A tryptophan in a loop of the target, a phytanoyl-CoA dioxygenase family protein from Oceanospirillales, marked one edge of the site where a 63-residue minibinder lay. The structures and binding effects described here may be credible, but all were computed and none measured.

Target sequence: MSAFDYQGYELLSGLVPRDAVQKLRDDLSELTLGKYKGGLRNAEKKYPLIREIAQSAELQRLAESYLTGIASVVRVILFDKTPDNNWRVSWHQDRTVTLSDKVELENWGPWSRKDGVYHVQPPIEVLDNMVSLRLHLDPADQRSGCLRVLPASHNAGLLSAEQIQEYAESHPAEECIADTGDVLVMRPHLVHASSKAKAPSARRIIHIEYSGYQLPAGLNWA

Starting binder: MTSEEYIEYLVEIRKRSLGDNDPEAIKDFEKLLEQYRKGEISSEEIFELLEEKEEKYNVYLFG

A model of the two together, with the target as the first chain:
Amino acid sequence: MSAFDYQGYELLSGLVPRDAVQKLRDDLSELTLGKYKGGLRNAEKKYPLIREIAQSAELQRLAESYLTGIASVVRVILFDKTPDNNWRVSWHQDRTVTLSDKVELENWGPWSRKDGVYHVQPPIEVLDNMVSLRLHLDPADQRSGCLRVLPASHNAGLLSAEQIQEYAESHPAEECIADTGDVLVMRPHLVHASSKAKAPSARRIIHIEYSGYQLPAGLNWA
Amino acid sequence: MTSEEYIEYLVEIRKRSLGDNDPEAIKDFEKLLEQYRKGEISSEEIFELLEEKEEKYNVYLFG
């Protein structure tokens, strides 16, 4: 049983070489991310370059090593915490996926529409066959508001806000301190949080969600 | 999880993200949830309004 299977997250040190990080930084700088308060959601739908990065053979094979089946890109979020675009996120689980269409599916719901994209909370078995890859283009530490996690909390299922608070009060948290080129792999329903950055610095992250779950015929991830 | 339960979840996580630093924002989120429970705001409207408030108060659920 791998550390990931047990804890729900894994930090892969130096996975993205420095020259590849620099290319990614250059590509992102052309997107003017500073105009997107709170980050750029569904970035792969807005910029073909981002979909190309997410669909690279290297990243897909990495994601597939944590999944059952062929990895499909679900959603990409780009963010950069800076003094002008800085926020805190309390303990929570990522609970939704994005789909090409709104269709009635047993045990799926509720549905919402955000930024022109359908979102839905899927059954837990969908989340259990998903991972996110967080590619760090800058270091993340306590002063930059790095991610914090509650290890093994993905095994608790989907929790109410009250249950999340109770879990966080009764279990130790871990800080995911990362360097440039590190990739954090995590389950979406692993309980996590982040603080505001305390110092003026960039914290650029490419957050890519992958799923190995087989959707019904005719339905696609958004 | 029902639509109401999910809305409550989203509101509570945002309130906790704000903490004690913005009592006006807390009250605004509480009022929104109350209006939703009373049926004054539809299930479609509530997600749009939550999104407007997250931008207004700089309280996003990712990062």

The binder's first helix ran along the target's R88 to R95 loop and reached the helix bearing A161. Its third helix faced the target's S112 and K114, and its tail lay by the target's W87. Each trial altered the parent sequence, meaning the best design up to that point.

The first trial, E51D with G63I, probably left the binder holding the target more tightly. In the third helix, the shorter D51 formed a salt bridge with the target's K114 and no longer crowded the like-charged D115. At the tail's end, I63 traded glycine's backbone hydrogen bonds to the target's S194 and R203 for one to T96, and rested against D94. Either substitution could have been responsible, and both entered the parent sequence.

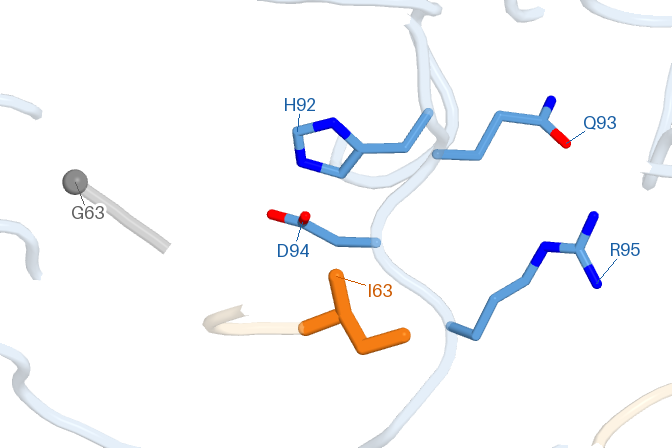
G63I near the target's H92, Q93, D94 and R95, with the old side chain gray, the new one orange and target residues blue. In every panel, a dashed line is a polar contact in that particular model; the description keeps to bonds found in a majority of the models.

Once Y6L and N58Y were in place, the binder was predicted to bind more loosely. In the first helix, Y6 had spanned the target's R95 and P110, whereas leucine reached only P110. The larger Y58 in the tail merely grazed the target, so the pair was dropped.

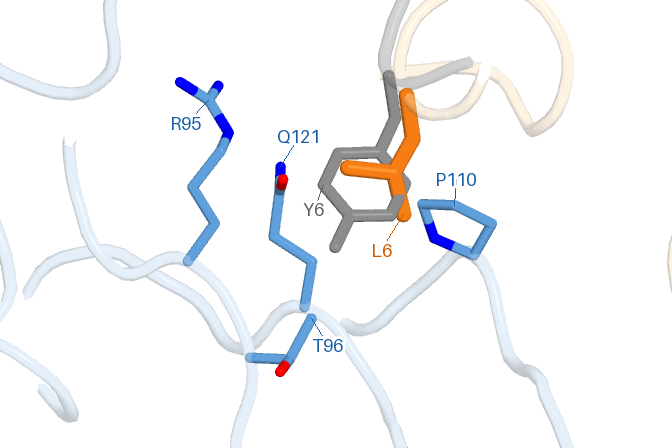
Y6L beside the target's R95, T96, P110 and Q121.

What E12Q and I13Y did to predicted binding was reduce it. Both lay in the first helix, where Q12 still touched the target's A161 and Y13 added V89 and S90 to its packing against H92. The binder's I63 lost its bond to the target's T96, but the contacts offered no clear explanation.

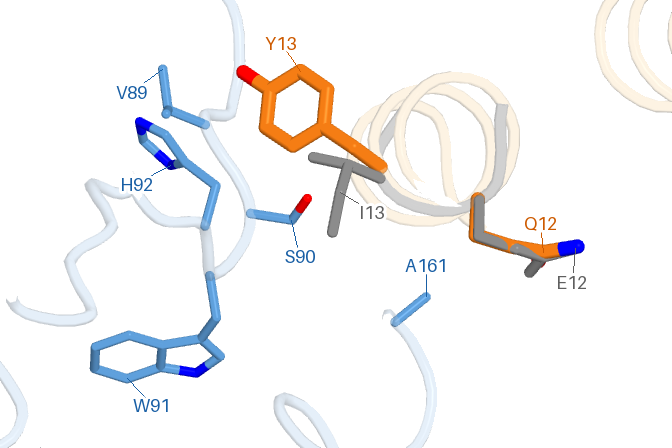
I13Y and E12Q with the target's V89, S90, H92 and A161.

With Y60I and F62K applied to the tail, computed binding went down. The binder's F62 had nestled among the target's G38, G39, R41, I77, F79 and W87, and lysine retained only I77 and F79. A flexible, charged chain seemed a poor replacement for a ring there, although position 60 also moved from the target's K37 to W87.

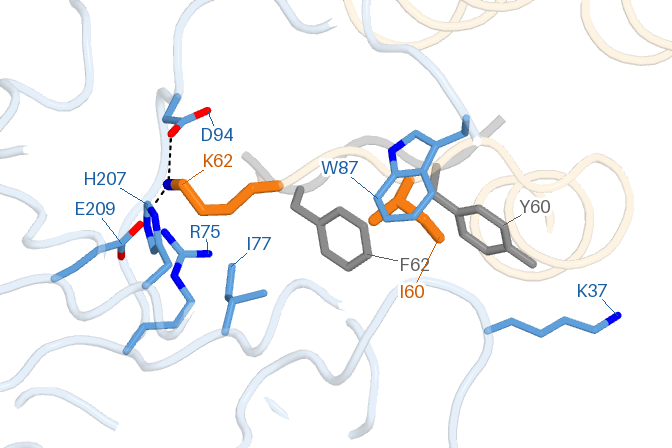
F62K and Y60I with the target's K37, I77 and W87.

The takeaway for I13L with S17I was that predicted binding deteriorated. L13 preserved isoleucine's contacts, but S17, at the end of the first helix, had been hydrogen bonded to the target's R88 and S90. Isoleucine has no hydroxyl and only skimmed that loop, which suggested a need for something small and polar.

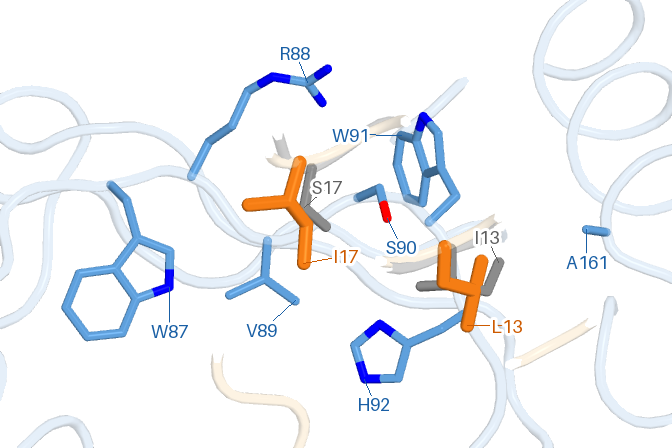
I13L and S17I along the target's R88, V89, S90 and H92.

Versus the parent sequence, the Y9M and R16H variant was probably the weaker binder. Methionine gave up the tyrosine's hydrogen bond to the target's Q93 backbone and its contact with I164, while the shorter histidine no longer reached A161. Both substitutions plausibly loosened the first helix.

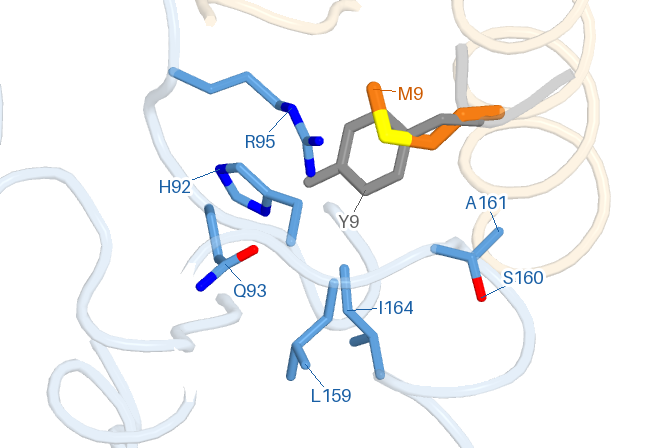
Y9M among the target's Q93, R95, A161 and I164.

I13L with F47Y likely weakened the binder's hold. L13 again kept the old contacts. In the third helix, Y47 stayed on the target's S112 but exchanged P110 for K114, and the binder's D51 stopped packing against that lysine. The added hydroxyl may have been awkward here, though leucine's share was not separated.

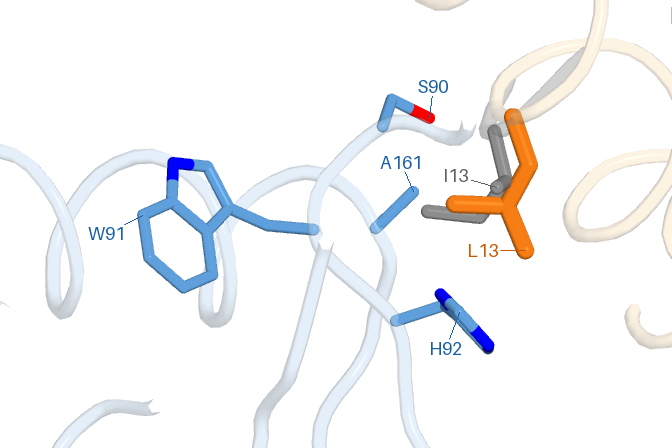
I13L beside the target's S90, W91, H92 and A161.

After E12N and E55K were introduced, the modelled binder bound more loosely. The shorter N12 nearly lost touch with the target's A161. K55 put a positive charge near the target's K37, a possible repulsion despite their slight contact, and the binder's E54 lost its salt bridge to the target's K114.

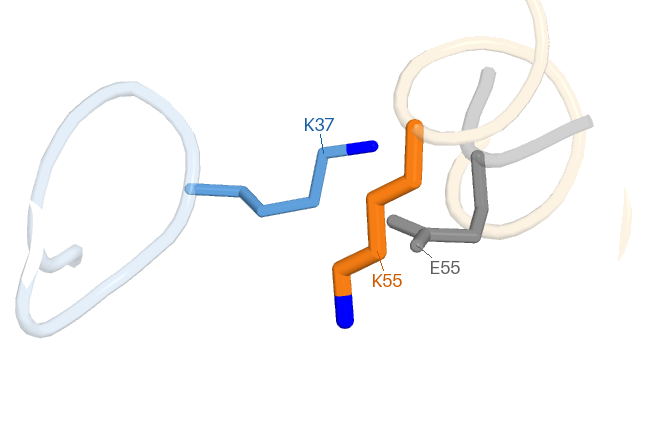
E55K near the target's K37.

The predicted effect of S3L with E12G was essentially nothing, and the parent sequence stayed. L3 sat against the target's P110 as serine had. G12 all but abandoned the target's A161, as did the binder's R16, so those contacts looked dispensable unless leucine was compensating.

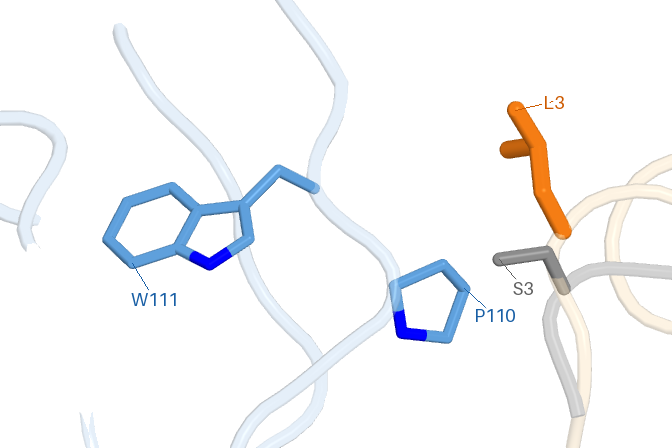
S3L next to the target's P110 and W111.

When L61I and I63F were applied, expected binding fell. In the tail, L61 had touched the target's H92 and made a backbone hydrogen bond to R41, and isoleucine exchanged these for V89. F63 lost its hold on the target's D94 and T96, perhaps because the ring was too bulky to settle there.

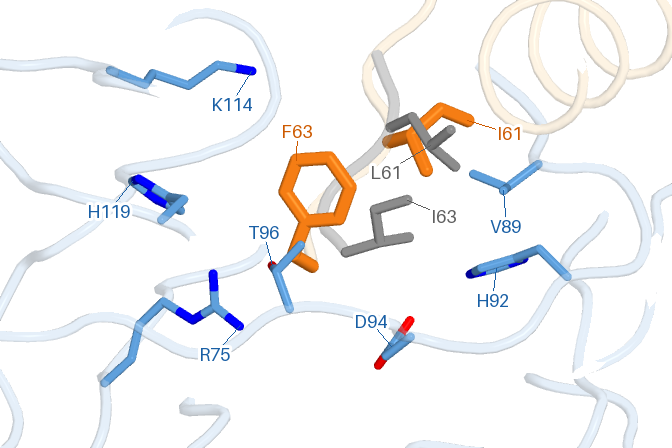
I63F and L61I with the target's V89, H92, D94 and T96.

For I13L with S17Y, the upshot was poorer predicted binding. Y17 reached the target's W87 but forfeited serine's hydrogen bonds to R88 and S90, and L13 lost its backbone bond to S90. A large residue again appeared to disturb this close approach, although position 17 was never changed without I13L.

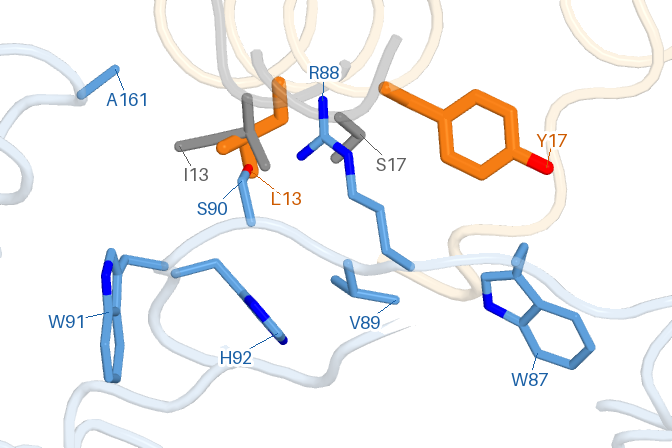
I13L and S17Y with the target's W87, R88, S90 and H92.

Compared with the parent sequence, the F47L and Y60H variant was probably the stronger binder. L47 covered the target's P110 and S112 with a smaller side chain. H60 kept the target's K37 and added W87, which the binder's N58 and V59 now also engaged. The binder's E44 gained a salt bridge to the target's K102, while E54 lost those to R41 and K114. A closer fit around the tryptophan may have outweighed that loss, and both substitutions were carried forward.

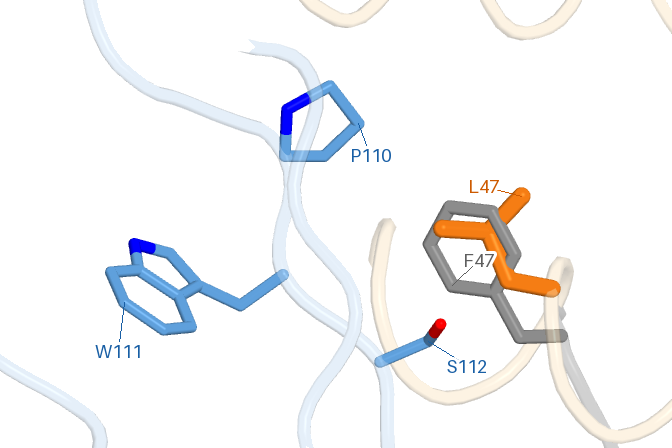
F47L against the target's P110, W111 and S112.

R16Y with V59K probably left the binder less tightly bound. Y16 still touched the target's A161 but lost arginine's hydrogen bond to its backbone, and the binder's I13 and S17 gave up bonds to the target's S90. K59 remained against the target's W87, so the disturbed first helix offered one explanation.

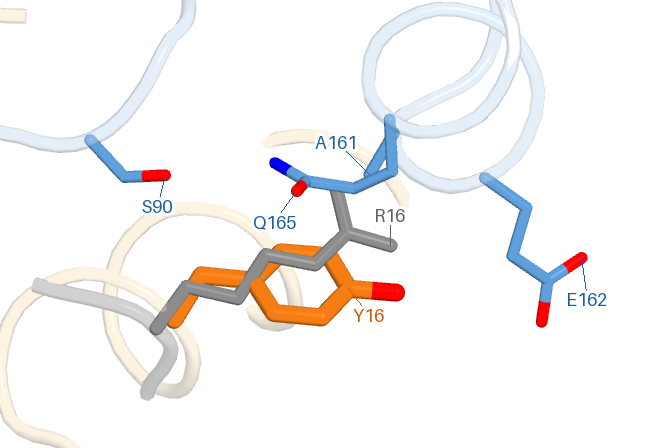
R16Y with the target's S90, A161 and Q165.

Once H60Y and I63L were made, the binder was predicted to bind as before, and neither was kept. Y60 touched the target's K37 and W87 just as histidine had. L63 stayed against the target's H92, where I63 had by now settled, and added a backbone hydrogen bond to K114. Histidine itself therefore seemed inessential at position 60.

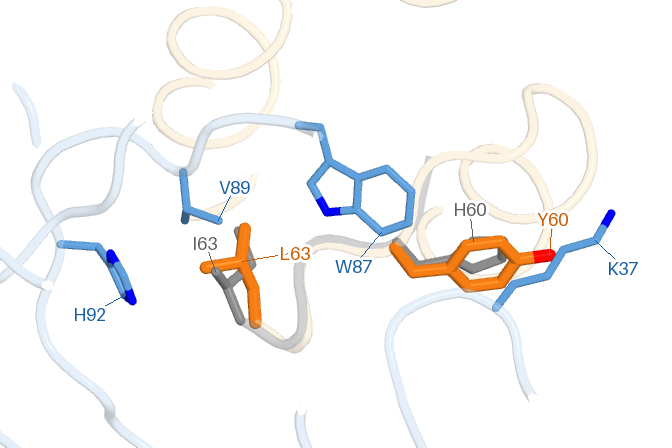
I63L and H60Y with the target's K37, W87, V89 and H92.

What I13N and I63T did to computed binding was lower it. N13 added hydrogen bonds to the target's S90 and W91, and T63 bonded to D94 and T96, yet both left H92. The binder's N58 and V59 also let go of the target's W87. The new polar contacts apparently did not repay the lost packing and the cost of shedding water.

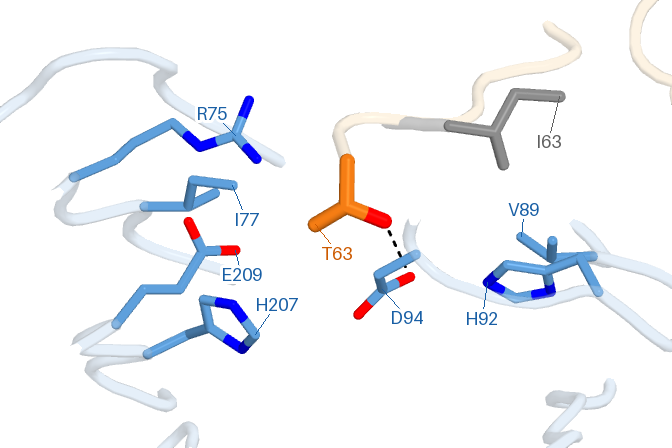
I63T with the target's V89, H92 and D94.

With L18F and L61F applied, predicted binding stayed flat, and the parent sequence was unchanged. Position 18 in the first helix scarcely met the target's R88 with either side chain. In the tail, F61 lay against the target's W87 and V89 as leucine had, so the extra bulk seemed tolerated but unrewarded.

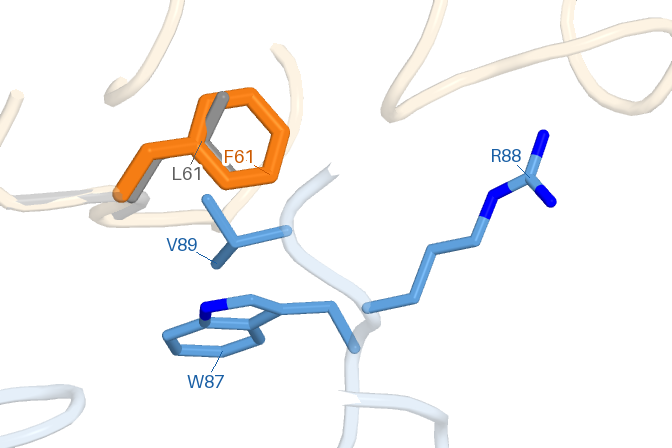
L61F beside the target's W87, R88 and V89.

The takeaway for Y9H with E44M was a decline in predicted binding. Histidine kept the target's R95 but lost A161, I164 and the hydrogen bond to Q93. In the third helix, methionine still touched the target's K102 but could not form glutamate's salt bridge. Either loss could have accounted for the result.

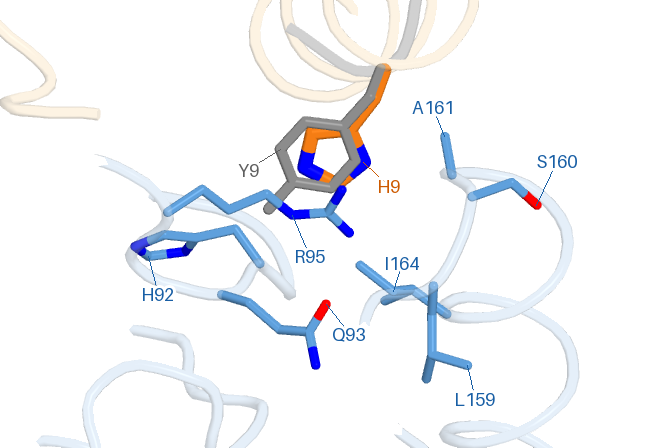
Y9H among the target's Q93, R95, A161 and I164.

The best design overall carried F47L, E51D, Y60H and G63I. It was predicted to bind far better than the starting design, with a confidently modelled interface.

Final binder: MTSEEYIEYLVEIRKRSLGDNDPEAIKDFEKLLEQYRKGEISSEEILELLDEKEEKYNVHLFI

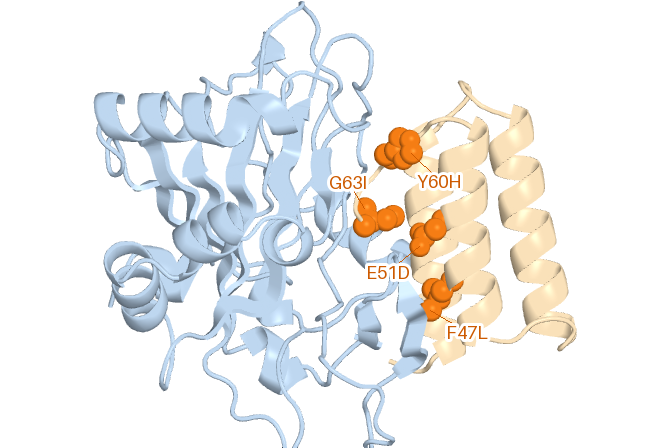
The final complex, with the target pale blue, the binder pale orange and the side chains that differ from the start as orange spheres.

Since substitutions came in pairs, the preferences of single positions remained inferences. In the binder's first helix, the predictions favored tyrosines at 6 and 9 around the target's R95, isoleucine at 13 against H92, arginine at 16 by A161, and a small, hydrogen-bonding serine at 17 beside S90. In the third helix, they favored acids at 44 and 51 facing the target's K102 and K114, with leucine at 47 over P110 and S112.

For the tail, the predictions favored a ring at 60 by the target's K37 and W87, leucine or phenylalanine at 61, phenylalanine at 62 against I77 and F79, and isoleucine or leucine at 63 by H92. Binder positions 3, 12 and 18 looked more forgiving. The changes to avoid were bulk at 17, shorter side chains at 9, lysine at 62, and polar residues at 13 and 63 that bought hydrogen bonds at the expense of packing.